Engineer: The target is a hemerythrin domain-containing protein from Actinomycetes.

Target sequence: MAEQTENVVDLLQSQHEEIRRLASIVEENHGQVRKDAFDRLRELLAVHETAEEEVVHPFARRAIADGARVVDKRLEEEHEAKGVLSELDKMNPDSADFQDMFSKFHRDLEAHASHEEKEEFPRIAREATPEQLHGMAKAVKAAEAVAPTHPHQGVESPAKNLAVGPIAAIADRVRDAIGKVRSR

Starting minibinder: HRPLSLPELLYELLREAYEEGLPFREFLDTIAEGVEEFRDRLTPEQLALYEALIHLGEVAIEAGIPYEEFVEIFGRFAFGVAADEARRAQ

Folding the sequences together gives this model.
Amino acid sequence: MAEQTENVVDLLQSQHEEIRRLASIVEENHGQVRKDAFDRLRELLAVHETAEEEVVHPFARRAIADGARVVDKRLEEEHEAKGVLSELDKMNPDSADFQDMFSKFHRDLEAHASHEEKEEFPRIAREATPEQLHGMAKAVKAAEAVAPTHPHQGVESPAKNLAVGPIAAIADRVRDAIGKVRSR
Amino acid sequence: HRPLSLPELLYELLREAYEEGLPFREFLDTIAEGVEEFRDRLTPEQLALYEALIHLGEVAIEAGIPYEEFVEIFGRFAFGVAADEARRAQ
């Protein structure tokens, strides 16, 4: 019942709180504790930012004042963060280089989350209808269920069962619909 | 040369629908109707991906996001999912 009324802003705020918690653990610890927190943080950031990029930022771009500029800046930050996170993932977490790079990443991550919480989320909450907020929460959960758990740039996938009956049947429906457009 | 994965297939169908002029709403409705008919024959992972496409598309329509822009948004998403599937298969 309560989850049918859940809105996307509350969901994303809750994820920001967990991101901050994990980032503090990485910053303040070492060894296995740091490694475990970092792996969890990487996974959470990957799914969280994917959902924002697929659902929240496209909505905000059109719905809030100066939305294109606000969103484009957030997307630049997210792109840069993926690169840094990928580099951190390759490093020994107990190295001084990791500590230096993570401390900067941690500050940038906090600034990024704060920008969303101050400039994007409140305006989304004001401009979206309750139905839109609920729909966006559903879309975020759906995207996160299938989202990558590591940062990716251009890696190809092995093929899977295109010839499976229901997948082929659904594809055929779409192609039939396209064909009707062509045949006037 | 290899067959498309499901994320790649969905992206190609979306791109073709856009290029050939199938209206965005009609594309989503066609997918949703097919998913409803075949729901019990889809794996949980396949169903989740179809539902992501449908829910992402519904939000895009409600927000007034241009069809071409959605093709790009979903393409990046689908490509990321496909890459993650390749990594896990190793």

All structures and binding effects here are computed predictions, not measurements.

The first candidate changes the binder's valine 59 to phenylalanine. How does it fare?

Analyst: It is predicted to bind better and becomes the incumbent, the design to beat. In helix 3, Val59 touches the target's Val55 and Met136. The larger ring keeps both and adds Gly135, Ala139 and the target's own Phe59. Fuller coverage of this nonpolar patch probably outweighs the loss of backbone hydrogen bonds to target Arg62.

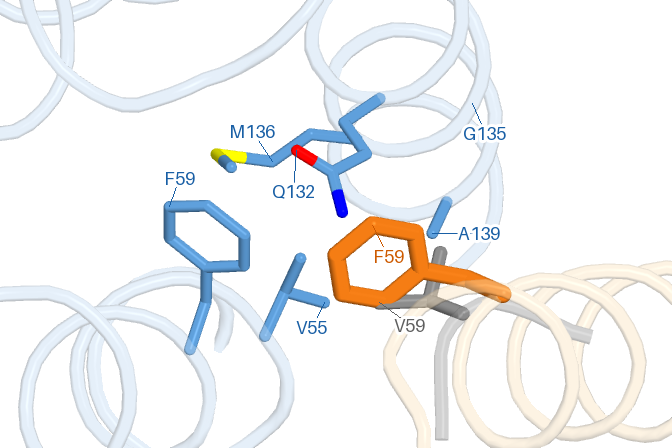
Valine 59 to phenylalanine, with the old side chain gray, the new one orange, and target residues including Val55, Phe59 and Met136 blue. In every panel, a dashed line is a polar contact in that particular model; the text counts only contacts that most of the models share.

Engineer: On that background, what about glutamate 62 to leucine?

Analyst: The mutation is computed to be favorable and is carried forward. Glu62, in binder helix 3, puts a negative charge beside the target's Glu131. Leucine still touches target Glu131 and Gln132, and gains a backbone hydrogen bond to the latter. It plausibly removes repulsion while preserving contact.

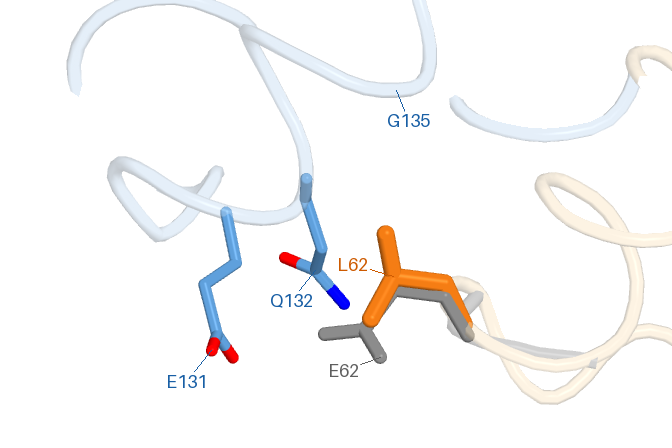
Glutamate 62 to leucine, beside target Glu131, Gln132 and Gly135.

Engineer: And tyrosine 50 to arginine, in the same helix?

Analyst: That is expected to be a weaker binder, so Tyr50 stays. Its ring rests against the target's Ile170, whereas arginine finds no lasting partner. A flexible, charged side chain seems a poor cover for this hydrophobic spot.

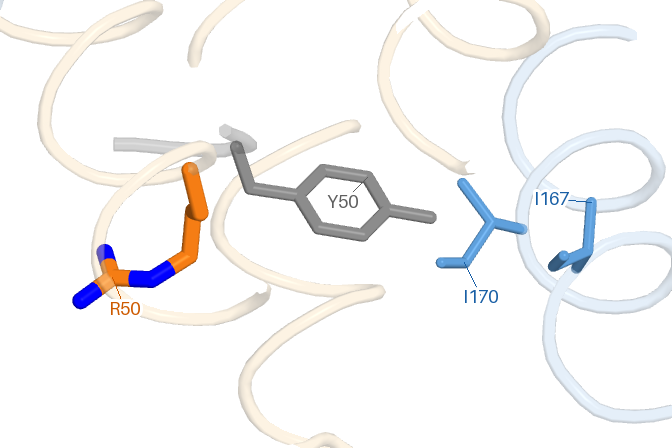
Tyrosine 50 to arginine, with target Ile167 and Ile170.

Engineer: What does isoleucine 65 to tyrosine do?

Analyst: It is about level by the score, and the incumbent stands. In the loop after helix 3, Ile65 touches target Pro58. Tyrosine also reaches the target's Phe59 and Arg62 and hydrogen-bonds to that phenylalanine's backbone. The contacts don't explain why these additions bring no benefit.

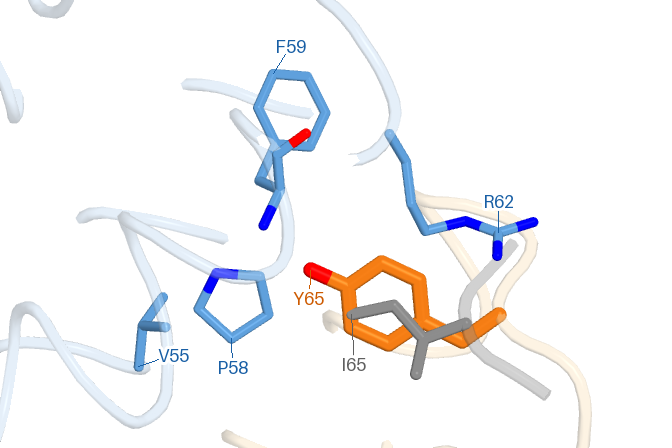
Isoleucine 65 to tyrosine, near target Pro58, Phe59 and Arg62.

Engineer: How about leucine 62 to alanine?

Analyst: It is predicted to bind worse, so leucine remains. Alanine keeps the backbone hydrogen bond to target Gln132 but gives up the packing against Glu131 and Gln132. Being uncharged is apparently only part of leucine's value, and its bulk seems to matter too.

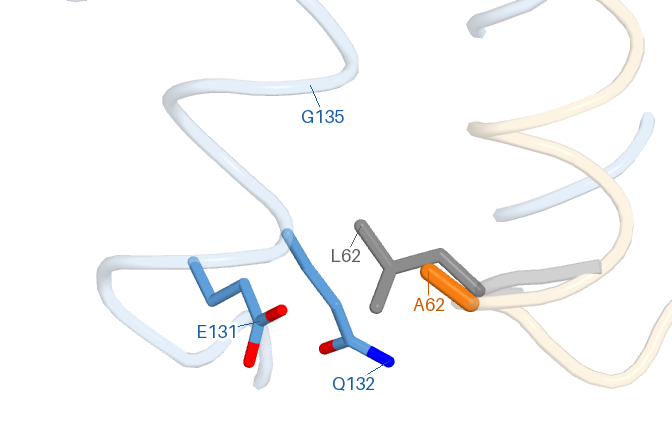
Leucine 62 to alanine, with target Glu131, Gln132 and Gly135.

Engineer: In helix 2, what comes of glycine 34 to tryptophan?

Analyst: Predicted binding is essentially unchanged, and the mutation is not kept. Gly34 only grazes the target's Ile170 and Arg173, while tryptophan lies against both. Other contacts disappear, including binder Thr30 with target Arg173, which may offset the gain.

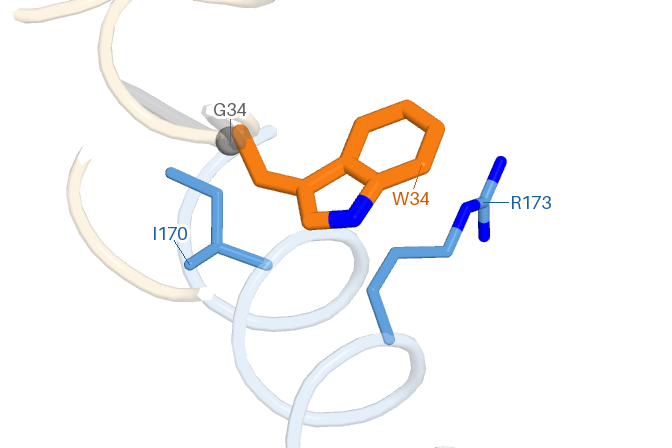
Glycine 34 to tryptophan, beside target Ile170 and Arg173.

Engineer: What about glycine 34 to valine together with phenylalanine 38 to asparagine?

Analyst: The pair is computed to be roughly neutral, leaving the incumbent in place. Valine settles against target Ile170 and Arg173. A turn along helix 2, Phe38 covers the target's Pro166, Ala169 and Ile170, but the smaller, polar asparagine merely brushes Pro166. Gain and loss may cancel, though neither mutation is seen alone.

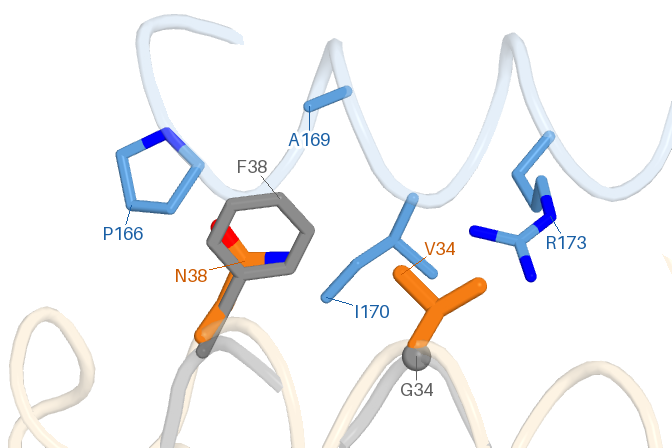
Phenylalanine 38 to asparagine and glycine 34 to valine, with target Pro166, Ala169, Ile170 and Arg173.

Engineer: And glutamate 16 to tyrosine with alanine 63 to methionine?

Analyst: That candidate is far inferior by the score and is dropped. Position 16, in helix 1, touches target Ile178 either way. In helix 3, Ala63 meets target Phe59, and methionine extends to Gln132 and Met136 as well. Meanwhile the binder's Phe59 loses the target's Phe59 and Gly135. That suggests crowding, but the pair cannot show which mutation is responsible.

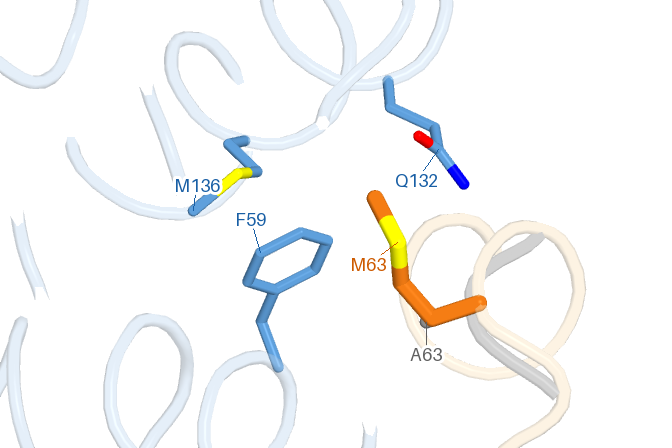
Alanine 63 to methionine, among target Phe59, Gln132 and Met136.

Engineer: How do glutamate 20 to aspartate and phenylalanine 27 to methionine fare together?

Analyst: The candidate is expected to bind about as well as the incumbent, which stays. In helix 1, aspartate preserves the contact with target Ile178 and the salt bridge to Arg182. In helix 2, methionine takes over the ring's contact with target Val174. Each seems to supply similar enough chemistry.

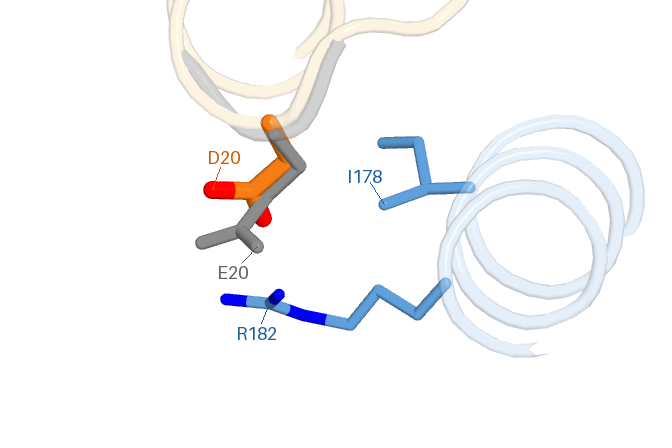
Glutamate 20 to aspartate, with target Ile178 and Arg182.

Engineer: What about alanine 63 to asparagine?

Analyst: It is predicted to bind much worse, so alanine is retained. Asparagine still touches target Phe59 and adds a hydrogen bond to Gln132, yet the binder's Phe59 again loses target Gly135. As with methionine, a larger side chain may disturb the neighboring ring. Partly burying a polar amide could add to the cost.

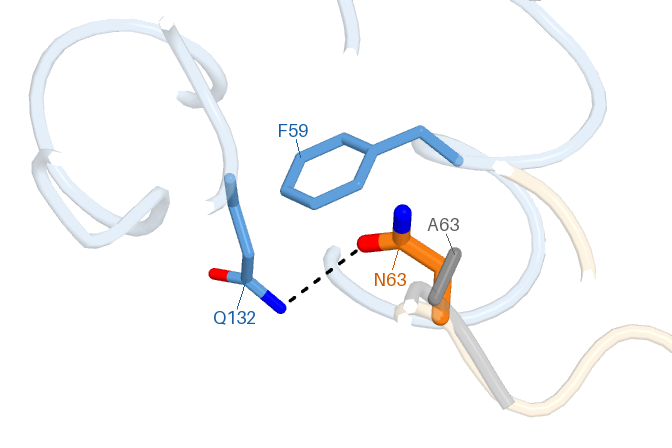
Alanine 63 to asparagine, beside target Phe59 and Gln132.

Engineer: Suppose proline 3 to arginine is combined with leucine 62 to glutamate?

Analyst: The combination is computed to be unfavorable and is set aside. Pro3, in the binder's opening loop, lies against target Ala159, Lys160 and Asn161, a stretch that arginine only skims. Glu62 touches target Gln132 but loses the backbone hydrogen bond and the contact with Glu131. Glutamate already trails leucine in a direct comparison, so the arginine's share is unclear.

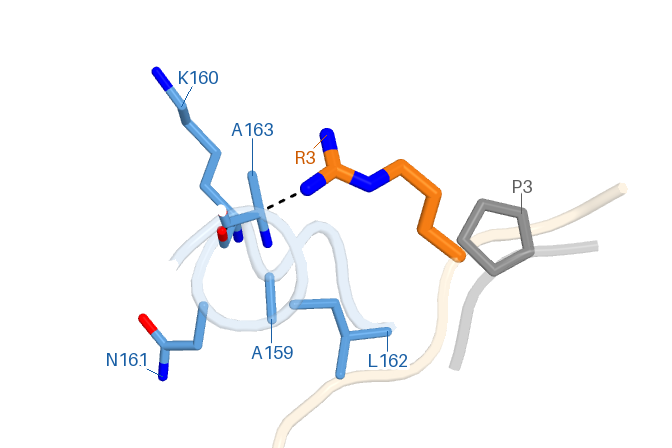
Proline 3 to arginine, along target Ala159 through Ala163.

Engineer: And proline 3 to arginine with phenylalanine 59 to valine?

Analyst: This is expected to be a weaker binder, and neither mutation is kept. Arginine trades proline's contacts for a glancing one with target Glu156. Valine holds the target's Gly135 and Met136 but loses Val55, Phe59 and Ala139. That fits the earlier preference for the ring, again without isolating position 3.

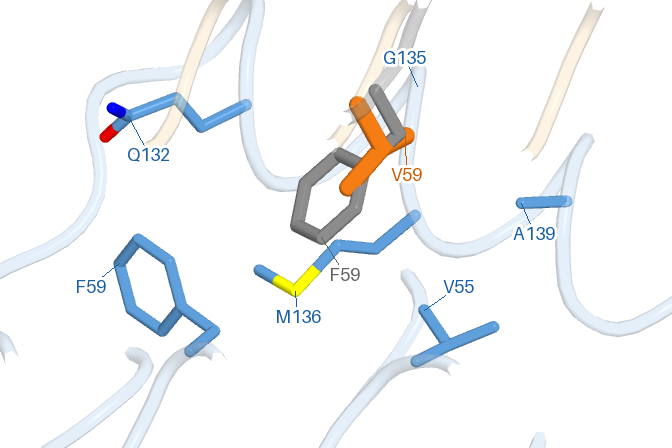
Phenylalanine 59 to valine, with target Val55, Phe59, Gly135, Met136 and Ala139.

Engineer: What happens with glutamate 45 to arginine plus phenylalanine 77 to arginine?

Analyst: The candidate is superior by the score and becomes the incumbent. In helix 3, Glu45 has no stable partner, whereas arginine forms a salt bridge with target Glu156. In helix 4, Phe77 sits against the target's Thr50, Glu54, Ala143 and Val146. Arginine there pairs with Glu54 and hydrogen-bonds to the backbone of Ala143 and Val146. Both mutations bring positive charge to acidic sites, a plausible reason, but neither can be credited separately.

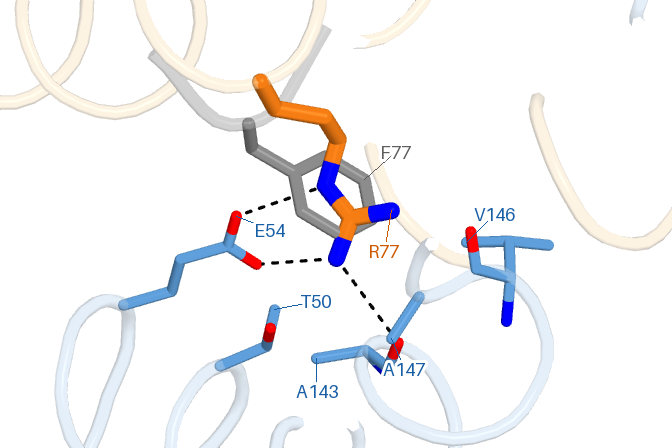
Phenylalanine 77 to arginine, among target Thr50, Glu54, Ala143 and Val146.

Engineer: Further along helix 4, what about glutamate 85 to aspartate?

Analyst: It roughly ties by the score, so Glu85 stays. The shorter side chain all but loses target Val155, and binder Arg88 leaves target Pro151. Those contacts appear to contribute little.

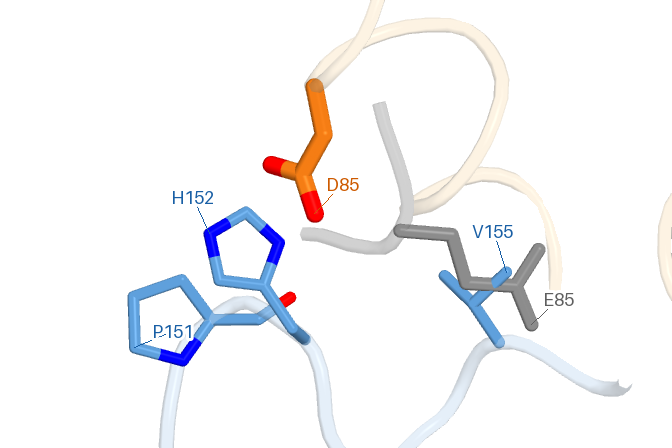
Glutamate 85 to aspartate, with the old binder laid onto the new pose near target Pro151, His152 and Val155.

Engineer: How about glutamate 26 to aspartate with proline 66 to serine?

Analyst: The pair is predicted to bind worse and is not adopted. Glu26, in helix 2, forms a salt bridge to target Arg184 that aspartate lacks, perhaps for want of reach. Pro66, in the loop before helix 4, leans on target Arg62, while serine makes no persistent contact. Either loss could matter, as could a looser loop.

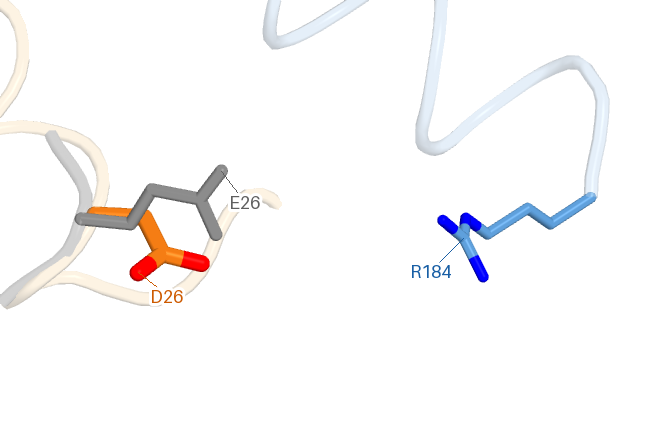
Glutamate 26 to aspartate, with target Arg184.

Engineer: What does leucine 56 to phenylalanine do?

Analyst: It is computed to be strongly unfavorable, so leucine stays. From helix 3, Leu56 lightly touches target Glu54, Val55, Ala139 and Ala143. The ring presses more closely on Val55, Ala139 and Ala143, but binder Arg77 loses its hydrogen bond to target Val146, and binder Phe59 loses target Gln132. The extra bulk may push these neighbors out of position.

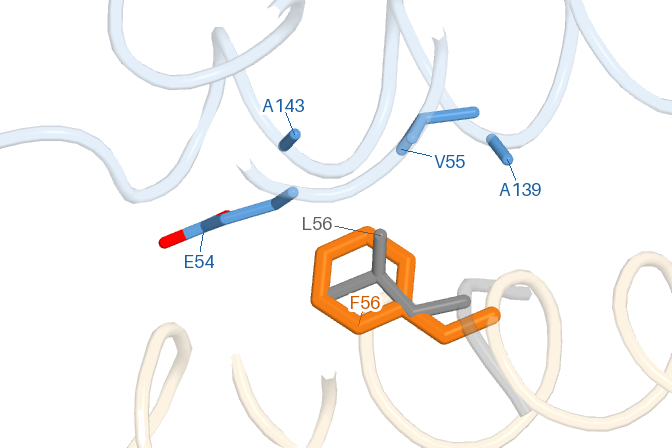
Leucine 56 to phenylalanine, among target Glu54, Val55, Ala139 and Ala143.

Engineer: And leucine 9 to isoleucine with arginine 41 to leucine?

Analyst: That candidate is inferior by the score, and the incumbent holds. In helix 1, Leu9 grazes target Leu162 and Ile167, and isoleucine only the latter. Position 41, in helix 2, meets target Pro166 with either side chain. Such small contact changes don't explain the outcome.

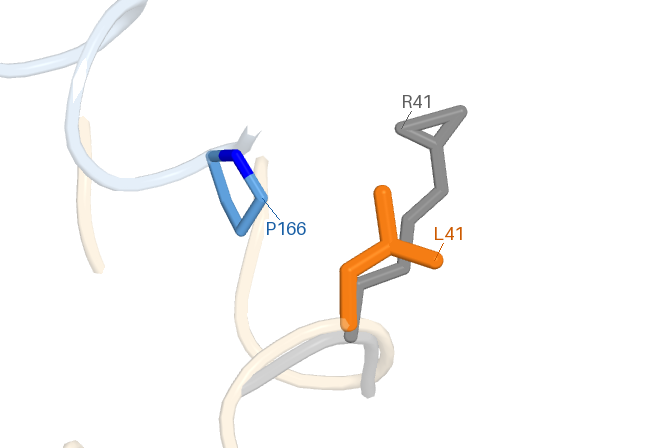
Arginine 41 to leucine, beside target Pro166.

Engineer: Which design is best overall?

Analyst: The one carrying valine 59 to phenylalanine, glutamate 62 to leucine, glutamate 45 to arginine and phenylalanine 77 to arginine. It is predicted to bind far better than the start, with a confidently modelled interface.

Its sequence: HRPLSLPELLYELLREAYEEGLPFREFLDTIAEGVEEFRDRLTPRQLALYEALIHLGEFAILAGIPYEEFVEIFGRRAFGVAADEARRAQ

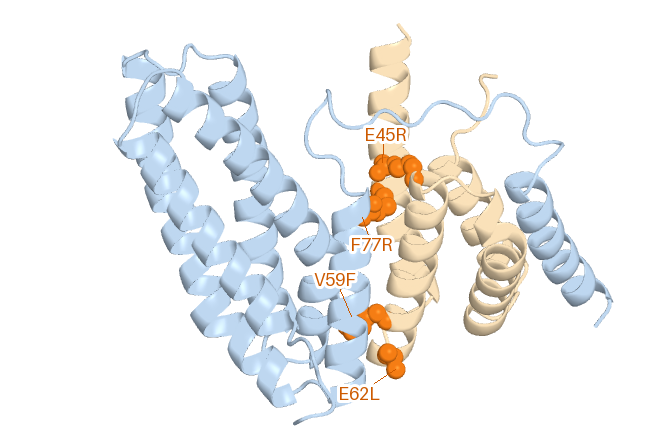
The whole final complex, with the target pale blue, the binder pale orange, and side chains that differ from the start as orange spheres.

Engineer: So what does this target want from a binder?

Analyst: The predictions favor nonpolar coverage from helix 3: an aromatic ring at binder position 59 over the target's Val55, Phe59 and Met136, tyrosine at 50 against target Ile170, and leucine at 62 beside target Glu131. They also favor arginines at 45 and 77, taken together, facing target Glu156 and Glu54. The binder's Leu13, Leu22, Phe27 and Ile31 cover the hydrophobic surface around target Val174 and Ile178, though their individual worth is not established.

The predictions favor keeping the binder's Ala63 small and Leu56 unenlarged, and avoiding arginine at 50 and glutamate or alanine at 62. On the weaker evidence of paired mutations, they also support leaving its Pro3, Leu9, Glu26, Arg41 and Pro66 alone. Larger side chains at 34 and 65 add contacts without improving predicted binding, so extra bulk seems useful only at particular sites, where it fits without displacing important neighbors.